Interviewer: The target is ClpS, the ATP-dependent Clp protease adaptor protein from Williamwhitmania taraxaci, and the binder is a nanobody.

The target sequence is: MEDLLDELNLKQVLVLHNDEVNEFVYVVDTLVEVCDHGSLQAEQCTLITHYKGKCNVKYGSLTRLKPIKDELNRRGLQATIENSLS

The starting nanobody is: EVQLVESGGGLVQPGGSLRLSCAASGRTYSMSLMGWFRQAPGKGRELVASIFSSSGVTYYPDSVEGRFTISRDNAKRMVYLQMNSLRAEDTAVYYCAAISARLGGPEETYWGQGTQVTVSS

Modelled complex:
């Protein structure tokens, strides 16, 4: 029971959305700095977001993800936390 | 100034392969993305591959994933599209493109002249 609940709590996802404002370099650098991406991961997420509208950039608990989302938003990116089970 | 010159188009049977080449001028080479688009008669241009100019990270839509490969040769300032397992629906004019955009915003695109690819039995 606790193992299943722990697994569900780790099933949140931080999602980056298109914003039509930010340059690709700024997005990549921000993902590296704030989300701990390697540069290749950040570039891949940037391309996926640009062409598909959004990209899942980090998985984890709400407690872990919320400060990251808030910092992305403070830096002018559009980020949300969503339930990865849906 | 900006110049993109495609080559390598032609007639090929279904299941066949073709390699397109694009010679890019120095300024197009500094843009954020290079890519290949295609346009079938009566349709708009659609992306088939893009590549970051600096890192070589690539993107493919589902329709060509696993069949097409974009690559670049920085020393020669060339961009390539390797097309494998070609199908009739791949018939189109293929354009090399240099692209600048903001995240999800409109693309400022410089186009080459296009090269015809025809896949027919």
């Amino acid at each position: 029971m606790e193992d299943l609940l722990d697994e569900l709590n780790l099933k949140q996802v931080l999602v980056l959305h298109n914003d039509e404002v930010n340059e690709f370099v700024y997005v990549v650098d921000t993902l590296v700095e704030v989300c701990d991406h390697g540069s290749l991961q950040a570039e891949q997420c940037t391309l996926i977001t640009h062409y598909k509208g959004k990209c899942n950039v980090k998985y984890g608990s709400l407690t872990r993800l919320k400060p990251i989302k808030d910092e992305l938003n403070r830096r002018g990116l559009q980020a949300t936390i969503e339930n990865s089970l849906s | 100034e900006v110049q993109l010159v495609e080559s390598g188009g032609g007639l090929v049977q279904p299941g066949g392969s073709l390699r397109l080449s694009c010679a890019a001028s120095g300024r197009t080479y500094s843009m954020s993305l290079m890519g290949w688009f295609r346009q079938a008669p009566g349709k708009g241009r659609e992306l088939v591959a893009s590549i970051f100019s600096s890192s070589g990270v690539t993107y493919y839509p589902d329709s060509v994933e696993g069949r097409f490969t974009i690559s670049r040769d920085n020393a020669k300032r060339m961009v390539y599209l390797q097309m494998n397992s070609l199908r009739a629906e791949d018939t189109a004019v293929y354009y090399c493109a240099a692209i600048s955009a903001r995240l999800g915003g409109p693309e400022e695109t410089y186009w080459g002249q296009g090269t015809q690819v025809t896949v027919s039995s």

Where do they meet?

Designer: The target's site combines a strand and loop, from Leu16 to Glu23, with helical residues including Phe24, Glu43, Leu47, His50 and Tyr51. The nanobody's CDR3 lies along the loop, while CDR1 and CDR2 face the helices. Numbering is sequential along each chain and follows no antibody scheme. Every structure and binding outcome here is a prediction, unsupported by experiment.

Interviewer: What does Gly105Arg do in CDR3?

Designer: It underperforms the starting design by a wide margin in silico. Gly105 only grazes the target's Glu20 and His50, and with arginine the nanobody cannot be placed reliably. The loop may need glycine's small size or flexibility here.

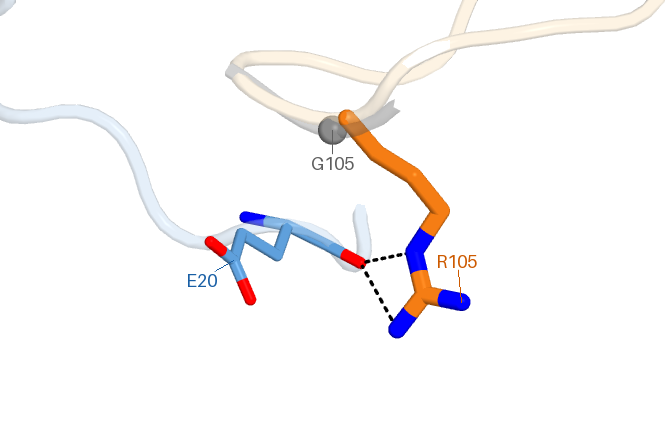
Gly105Arg is shown near target Glu20, with the old side chain gray, the new one orange and target residues blue. The close-ups each come from a single predicted structure, whose polar contacts are dashed; the text counts only contacts that most of the models share.

Interviewer: And Val57Ile, in CDR2?

Designer: Predicted binding is much weaker. Val57 nestles against the target's Leu40, Glu43 and Gln44, whereas isoleucine yields no dependable complex. It is only one carbon larger, which suggests a closely fitted spot.

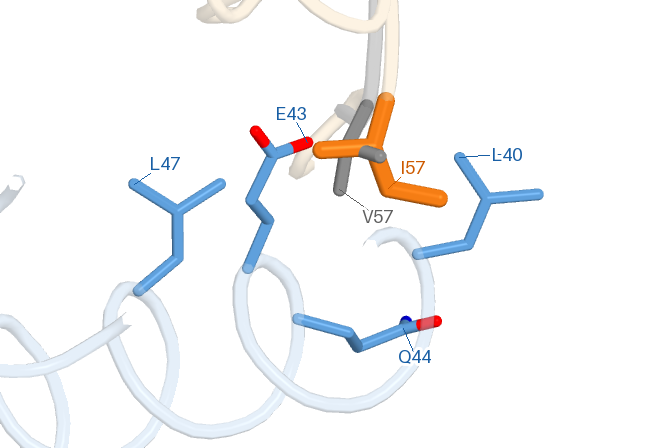
Val57Ile is shown with target Leu40, Glu43, Gln44 and Leu47.

Interviewer: How does Gly104Pro fare in CDR3?

Designer: This variant underperforms badly in silico. The Gly104 backbone hydrogen-bonds to the target's Asn18 and His50, and with proline the binding mode is uncertain. Proline lacks an amide hydrogen and restricts the backbone, either of which could disrupt that arrangement.

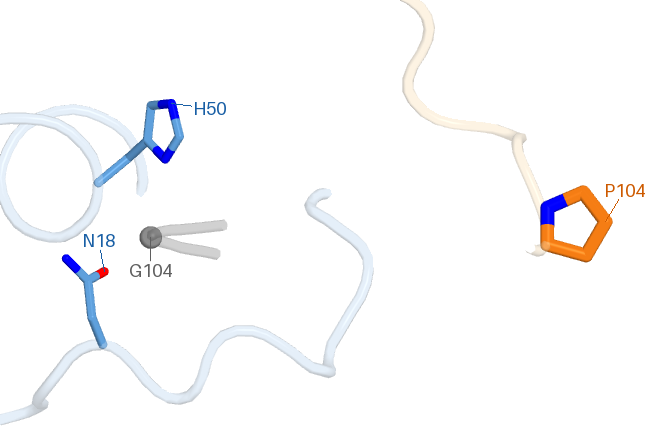
Gly104Pro is laid onto the earlier design's pose, beside target Asn18 and His50.

Interviewer: What about Ser32Asp, in CDR1?

Designer: It outperforms the starting design in silico and becomes the best design so far. Serine just brushes the target's Phe24, while aspartate rests against it, and the binder's Ala101 now meets that ring too. Closer packing around Phe24 is a plausible reason, since no partner for the new charge appears.

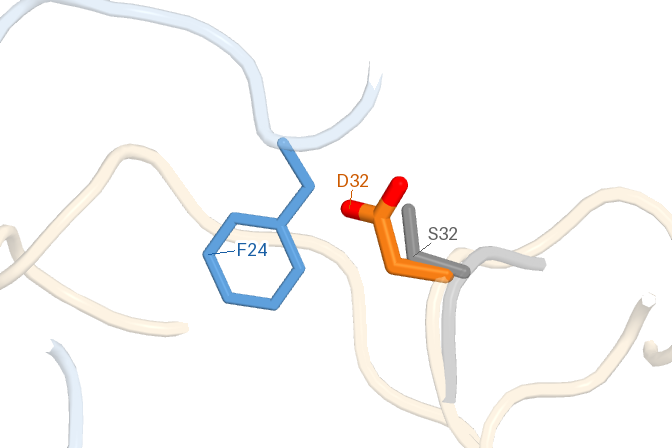
Ser32Asp is shown beside target Phe24.

Interviewer: With Asp32 kept, what does Ser30Leu do?

Designer: Predicted binding is stronger, making Ser32Asp + Ser30Leu the best design so far. Neither serine nor leucine at this CDR1 position makes lasting contact with the target, so the contacts do not explain the gain.

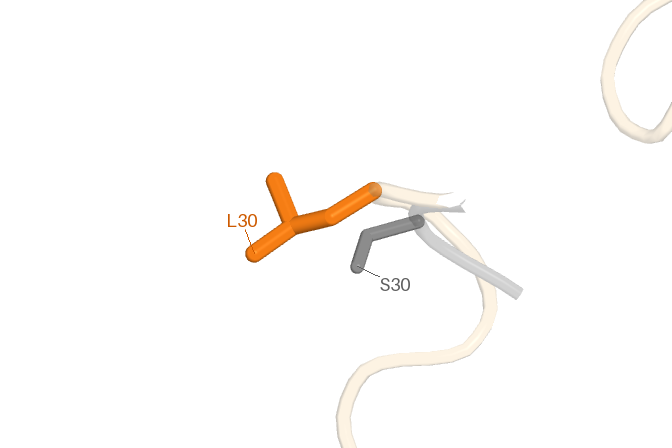
Ser30Leu is shown with no target residue close enough to draw.

Interviewer: On that background, what comes of Ser100Lys?

Designer: Predicted binding is essentially unchanged, and the substitution is not kept. Ser100, in CDR3, has no stable target contact, and lysine only skims the target's Glu23, forming no salt bridge despite their opposite charges. The binder's Glu107 adds packing against the target's His50, without evident benefit.

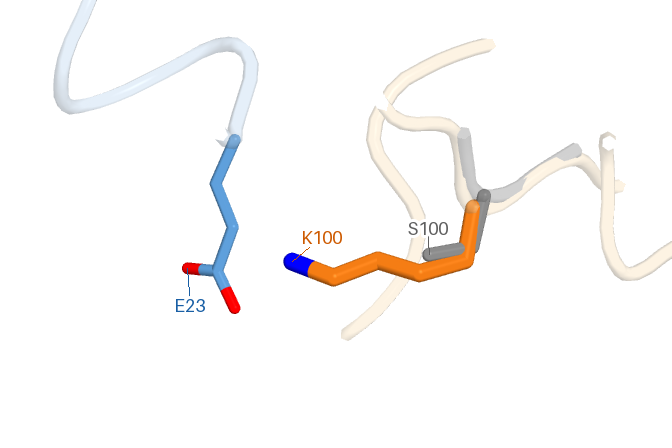
Ser100Lys is shown near target Glu23.

Interviewer: How does Gly105Arg behave alongside the two CDR1 substitutions?

Designer: In silico it greatly underperforms the best design so far. Arginine leans on the target's Glu20, which glycine only grazed. The binder's Tyr59 gains contact with target Ile48, and its Asp62 forms a salt bridge with target Lys52, but its Glu107 loses the hydrogen bond to target His50. Arginine is disfavored on both backgrounds, perhaps because it distorts CDR3.

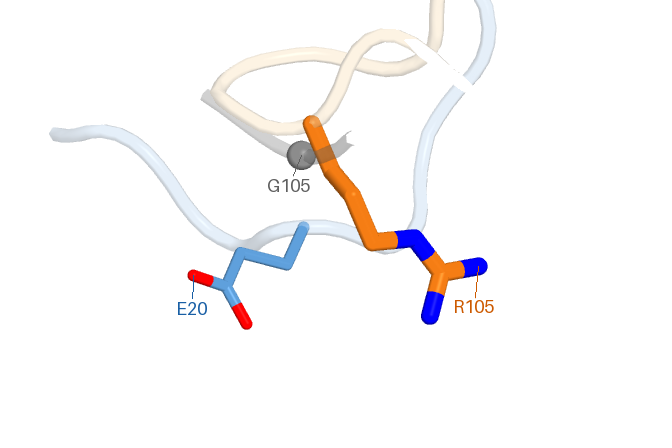
Gly105Arg is shown next to target Glu20.

Interviewer: What happens with Ala101Val?

Designer: Predicted binding becomes far weaker. This CDR3 alanine sits against the target's Phe24, and the valine variant has no trustworthy placement. There may be room for a methyl group beside the ring but not for a branched side chain.

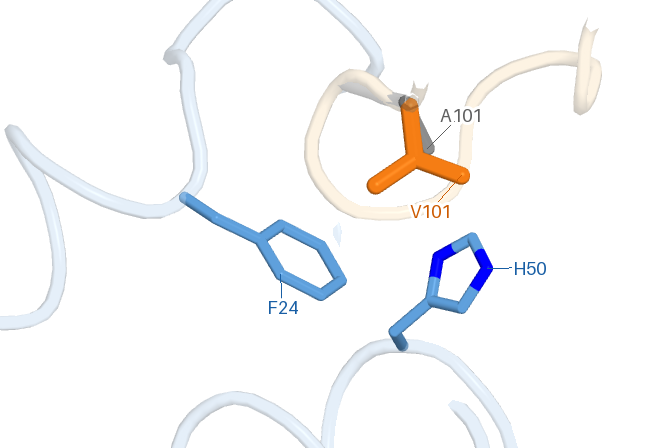
Ala101Val is shown with target Phe24 and His50.

Interviewer: And Thr109Asp, further along CDR3?

Designer: It underperforms heavily in silico. Neither residue steadily touches the target, yet the binder's Ser50 loses its hydrogen bond and packing with target Tyr51, and its Phe52 loses contact with target Thr46. The effect seems indirect, and the contacts do not show how it reaches CDR2.

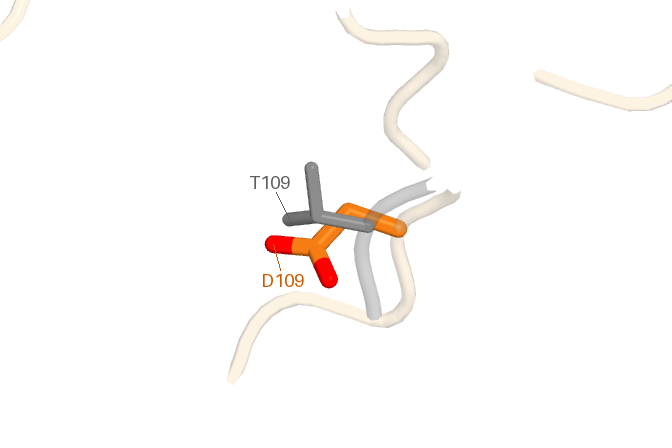
Thr109Asp is shown with no target residue within drawing range.

Interviewer: What does Phe52Ile do in CDR2?

Designer: The variant has much weaker predicted binding. Phenylalanine spans the target's Phe24, Glu43, Thr46 and Leu47, while isoleucine reaches only Glu43 and Leu47. Elsewhere, binder Asp62 pairs with target Lys52 and binder Glu107 settles against target His50, but these apparently cannot replace the broad aromatic ring.

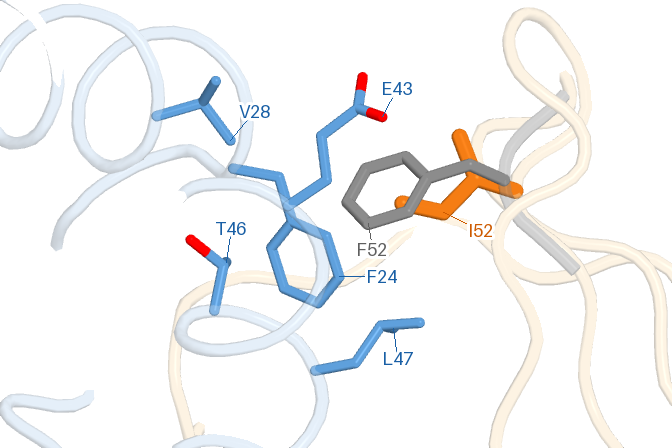
Phe52Ile is shown among target Phe24, Val28, Glu43, Thr46 and Leu47.

Interviewer: How about Leu103Ile, in CDR3?

Designer: It underperforms the best design so far in silico. Leucine fits among the target's Asn18, Asp19, Val27, Thr49 and His50, with backbone-to-backbone hydrogen bonds to Asp19, Glu20 and Asn22. Isoleucine trades the Asn18 and Asp19 packing for Phe24 and Thr46, and loses the bond to Asp19. Branching nearer the backbone probably loosens the pairing with the target's loop.

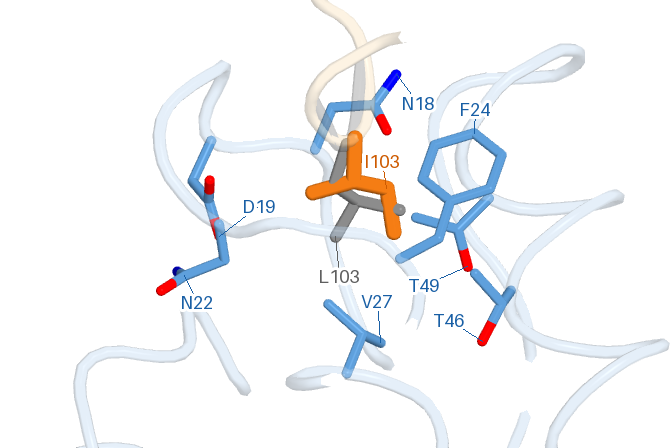
Leu103Ile is shown with target Asn18, Asp19, Asn22, Phe24, Val27, Thr46 and Thr49.

Interviewer: What is the result for Gly105Gln?

Designer: Far weaker predicted binding. Glycine's light touch on the target's Glu20 and His50 gives way to an uncertain complex. Glutamine is neutral, so arginine's charge is unlikely to be the whole problem at this position.

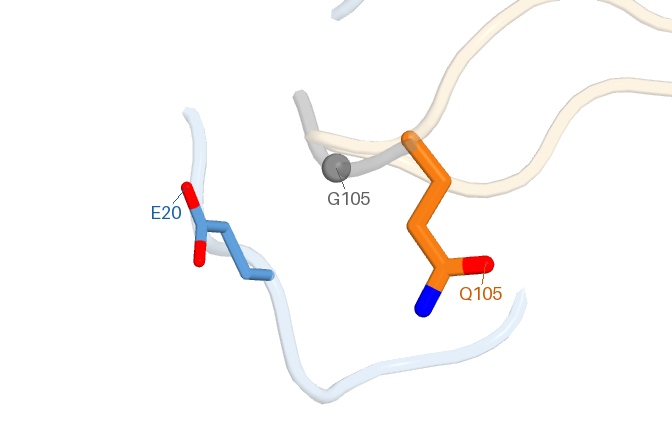
Gly105Gln is shown near target Glu20.

Interviewer: And for Arg102His, also in CDR3?

Designer: Predicted binding is weaker. Arginine lies along the target's Val21, Asn22 and Glu23, hydrogen-bonding to the Val21 backbone and forming a salt bridge with Glu23. Histidine keeps the packing and a backbone hydrogen bond to target His50, but loses the Val21 bond and the salt bridge, as might be expected of a shorter, mostly neutral residue. That likely outweighs new contacts from binder Asp62 to target Lys52 and binder Glu107 to target His50.

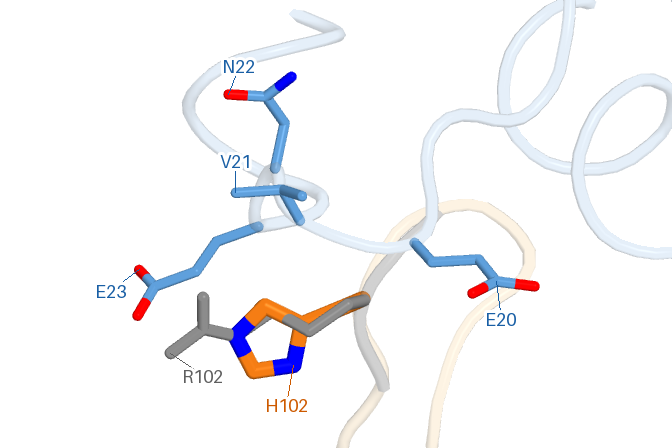
Arg102His is shown along target Glu20, Val21, Asn22 and Glu23.

Interviewer: Where does Gly105Asn land?

Designer: It underperforms sharply in silico. With asparagine replacing the glycine beside the target's Glu20 and His50, no reliable arrangement emerges. Arginine, glutamine and asparagine all fare poorly, which points to a need for very little bulk or for glycine's backbone freedom.

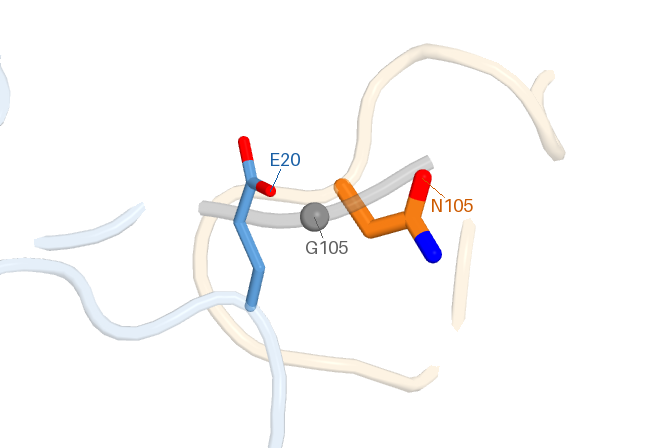
Gly105Asn is shown beside target Glu20.

Interviewer: What does Arg102Ile give?

Designer: Predicted binding is much weaker than for the best design so far. The complex is too uncertain to assign contacts, but an isoleucine side chain cannot supply arginine's salt bridge to target Glu23 or its hydrogen bond to target Val21. Together with histidine, this suggests the acidic loop prefers a long, positive partner here.

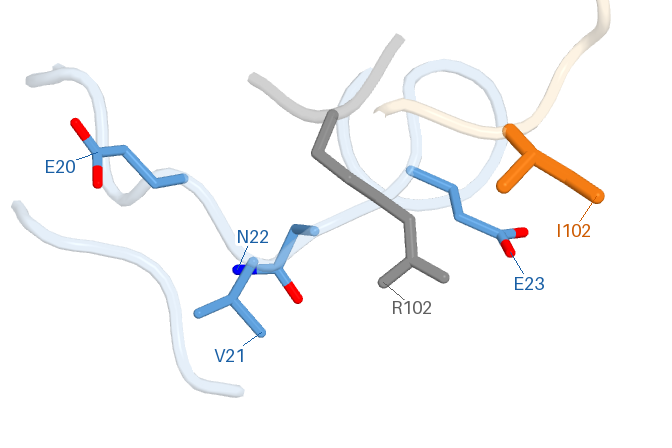
Arg102Ile is laid onto the earlier design's pose, with target Glu20, Val21, Asn22 and Glu23.

Interviewer: Back in CDR2, what about Val57Asn?

Designer: In silico, it underperforms by a large margin. Asparagine hydrogen-bonds to the target's Ser39 and Glu43 and keeps valine's packing with Leu40 and Glu43, but not Gln44. The binder's Leu103 gains contact with target Thr46, and its Glu107 bonds to target Tyr51. However, binder Leu33 leaves target Leu47, and target Tyr51 loses both its packing with the binder's own Leu47 and its bond to binder Ser50. The nanobody appears to shift, so valine's size and nonpolar character may both matter.

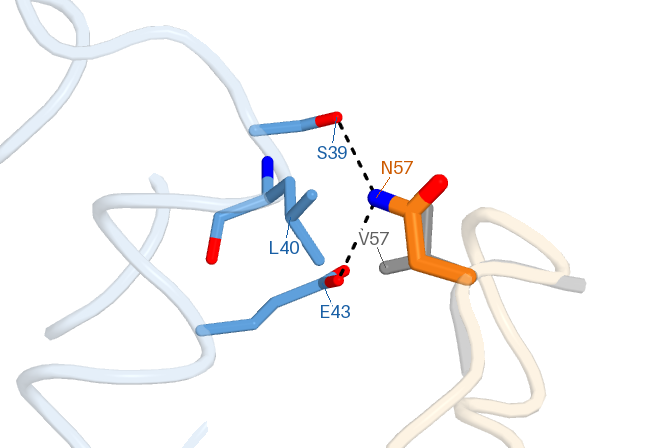
Val57Asn is shown with the old binder laid onto the new pose, near target Ser39, Leu40 and Glu43.

Interviewer: How does Gly104Asn compare?

Designer: Its predicted binding is far weaker. Glycine's backbone bonds to the target's Asn18 and His50, while the asparagine variant cannot be positioned with confidence. Asparagine retains the amide hydrogen that proline lacks, so tight space or backbone shape better accounts for both results.

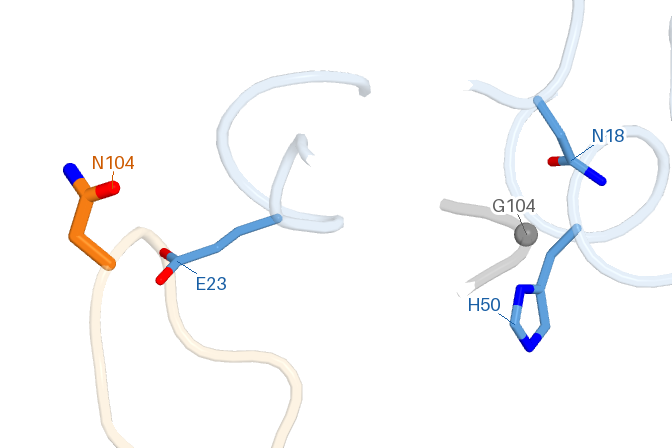
Gly104Asn is laid onto the earlier design's pose, with target Asn18, Glu23 and His50.

Interviewer: Which design is best overall?

Designer: Ser30Leu + Ser32Asp, whose predicted binding is much stronger than the starting design's, with a confidently modelled interface.

Its sequence is: EVQLVESGGGLVQPGGSLRLSCAASGRTYLMDLMGWFRQAPGKGRELVASIFSSSGVTYYPDSVEGRFTISRDNAKRMVYLQMNSLRAEDTAVYYCAAISARLGGPEETYWGQGTQVTVSS

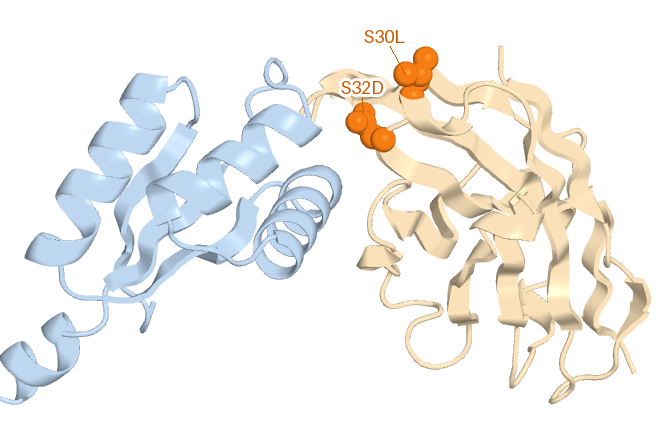
The final complex shows the target in pale blue and the binder in pale orange, with the Leu30 and Asp32 side chains as orange spheres.

Interviewer: So what does this target want from a binder?

Designer: The predictions favor a CDR3 that follows the target's loop closely. That means a small Ala101 beside target Phe24, a long, positive Arg102 reaching target Glu23, and Leu103 pairing its backbone with the loop. Glycine is preferred at 104 and 105, with Glu107 hydrogen-bonding to target His50.

On the helices, they favor an aromatic Phe52 spanning target Phe24 and Leu47, a compact, nonpolar Val57 near target Leu40, and the binder's Leu47, Ser50 and Tyr59 around target Tyr51. In CDR1, they favor Asp32 against target Phe24, and Leu30 for reasons the contacts leave open.

They argue against enlarging binder positions 101, 104 or 105, placing aspartate at 109, or assuming isoleucine can stand in for another hydrophobic residue. New polar contacts are no guarantee of stronger predicted binding when the existing fit is disturbed.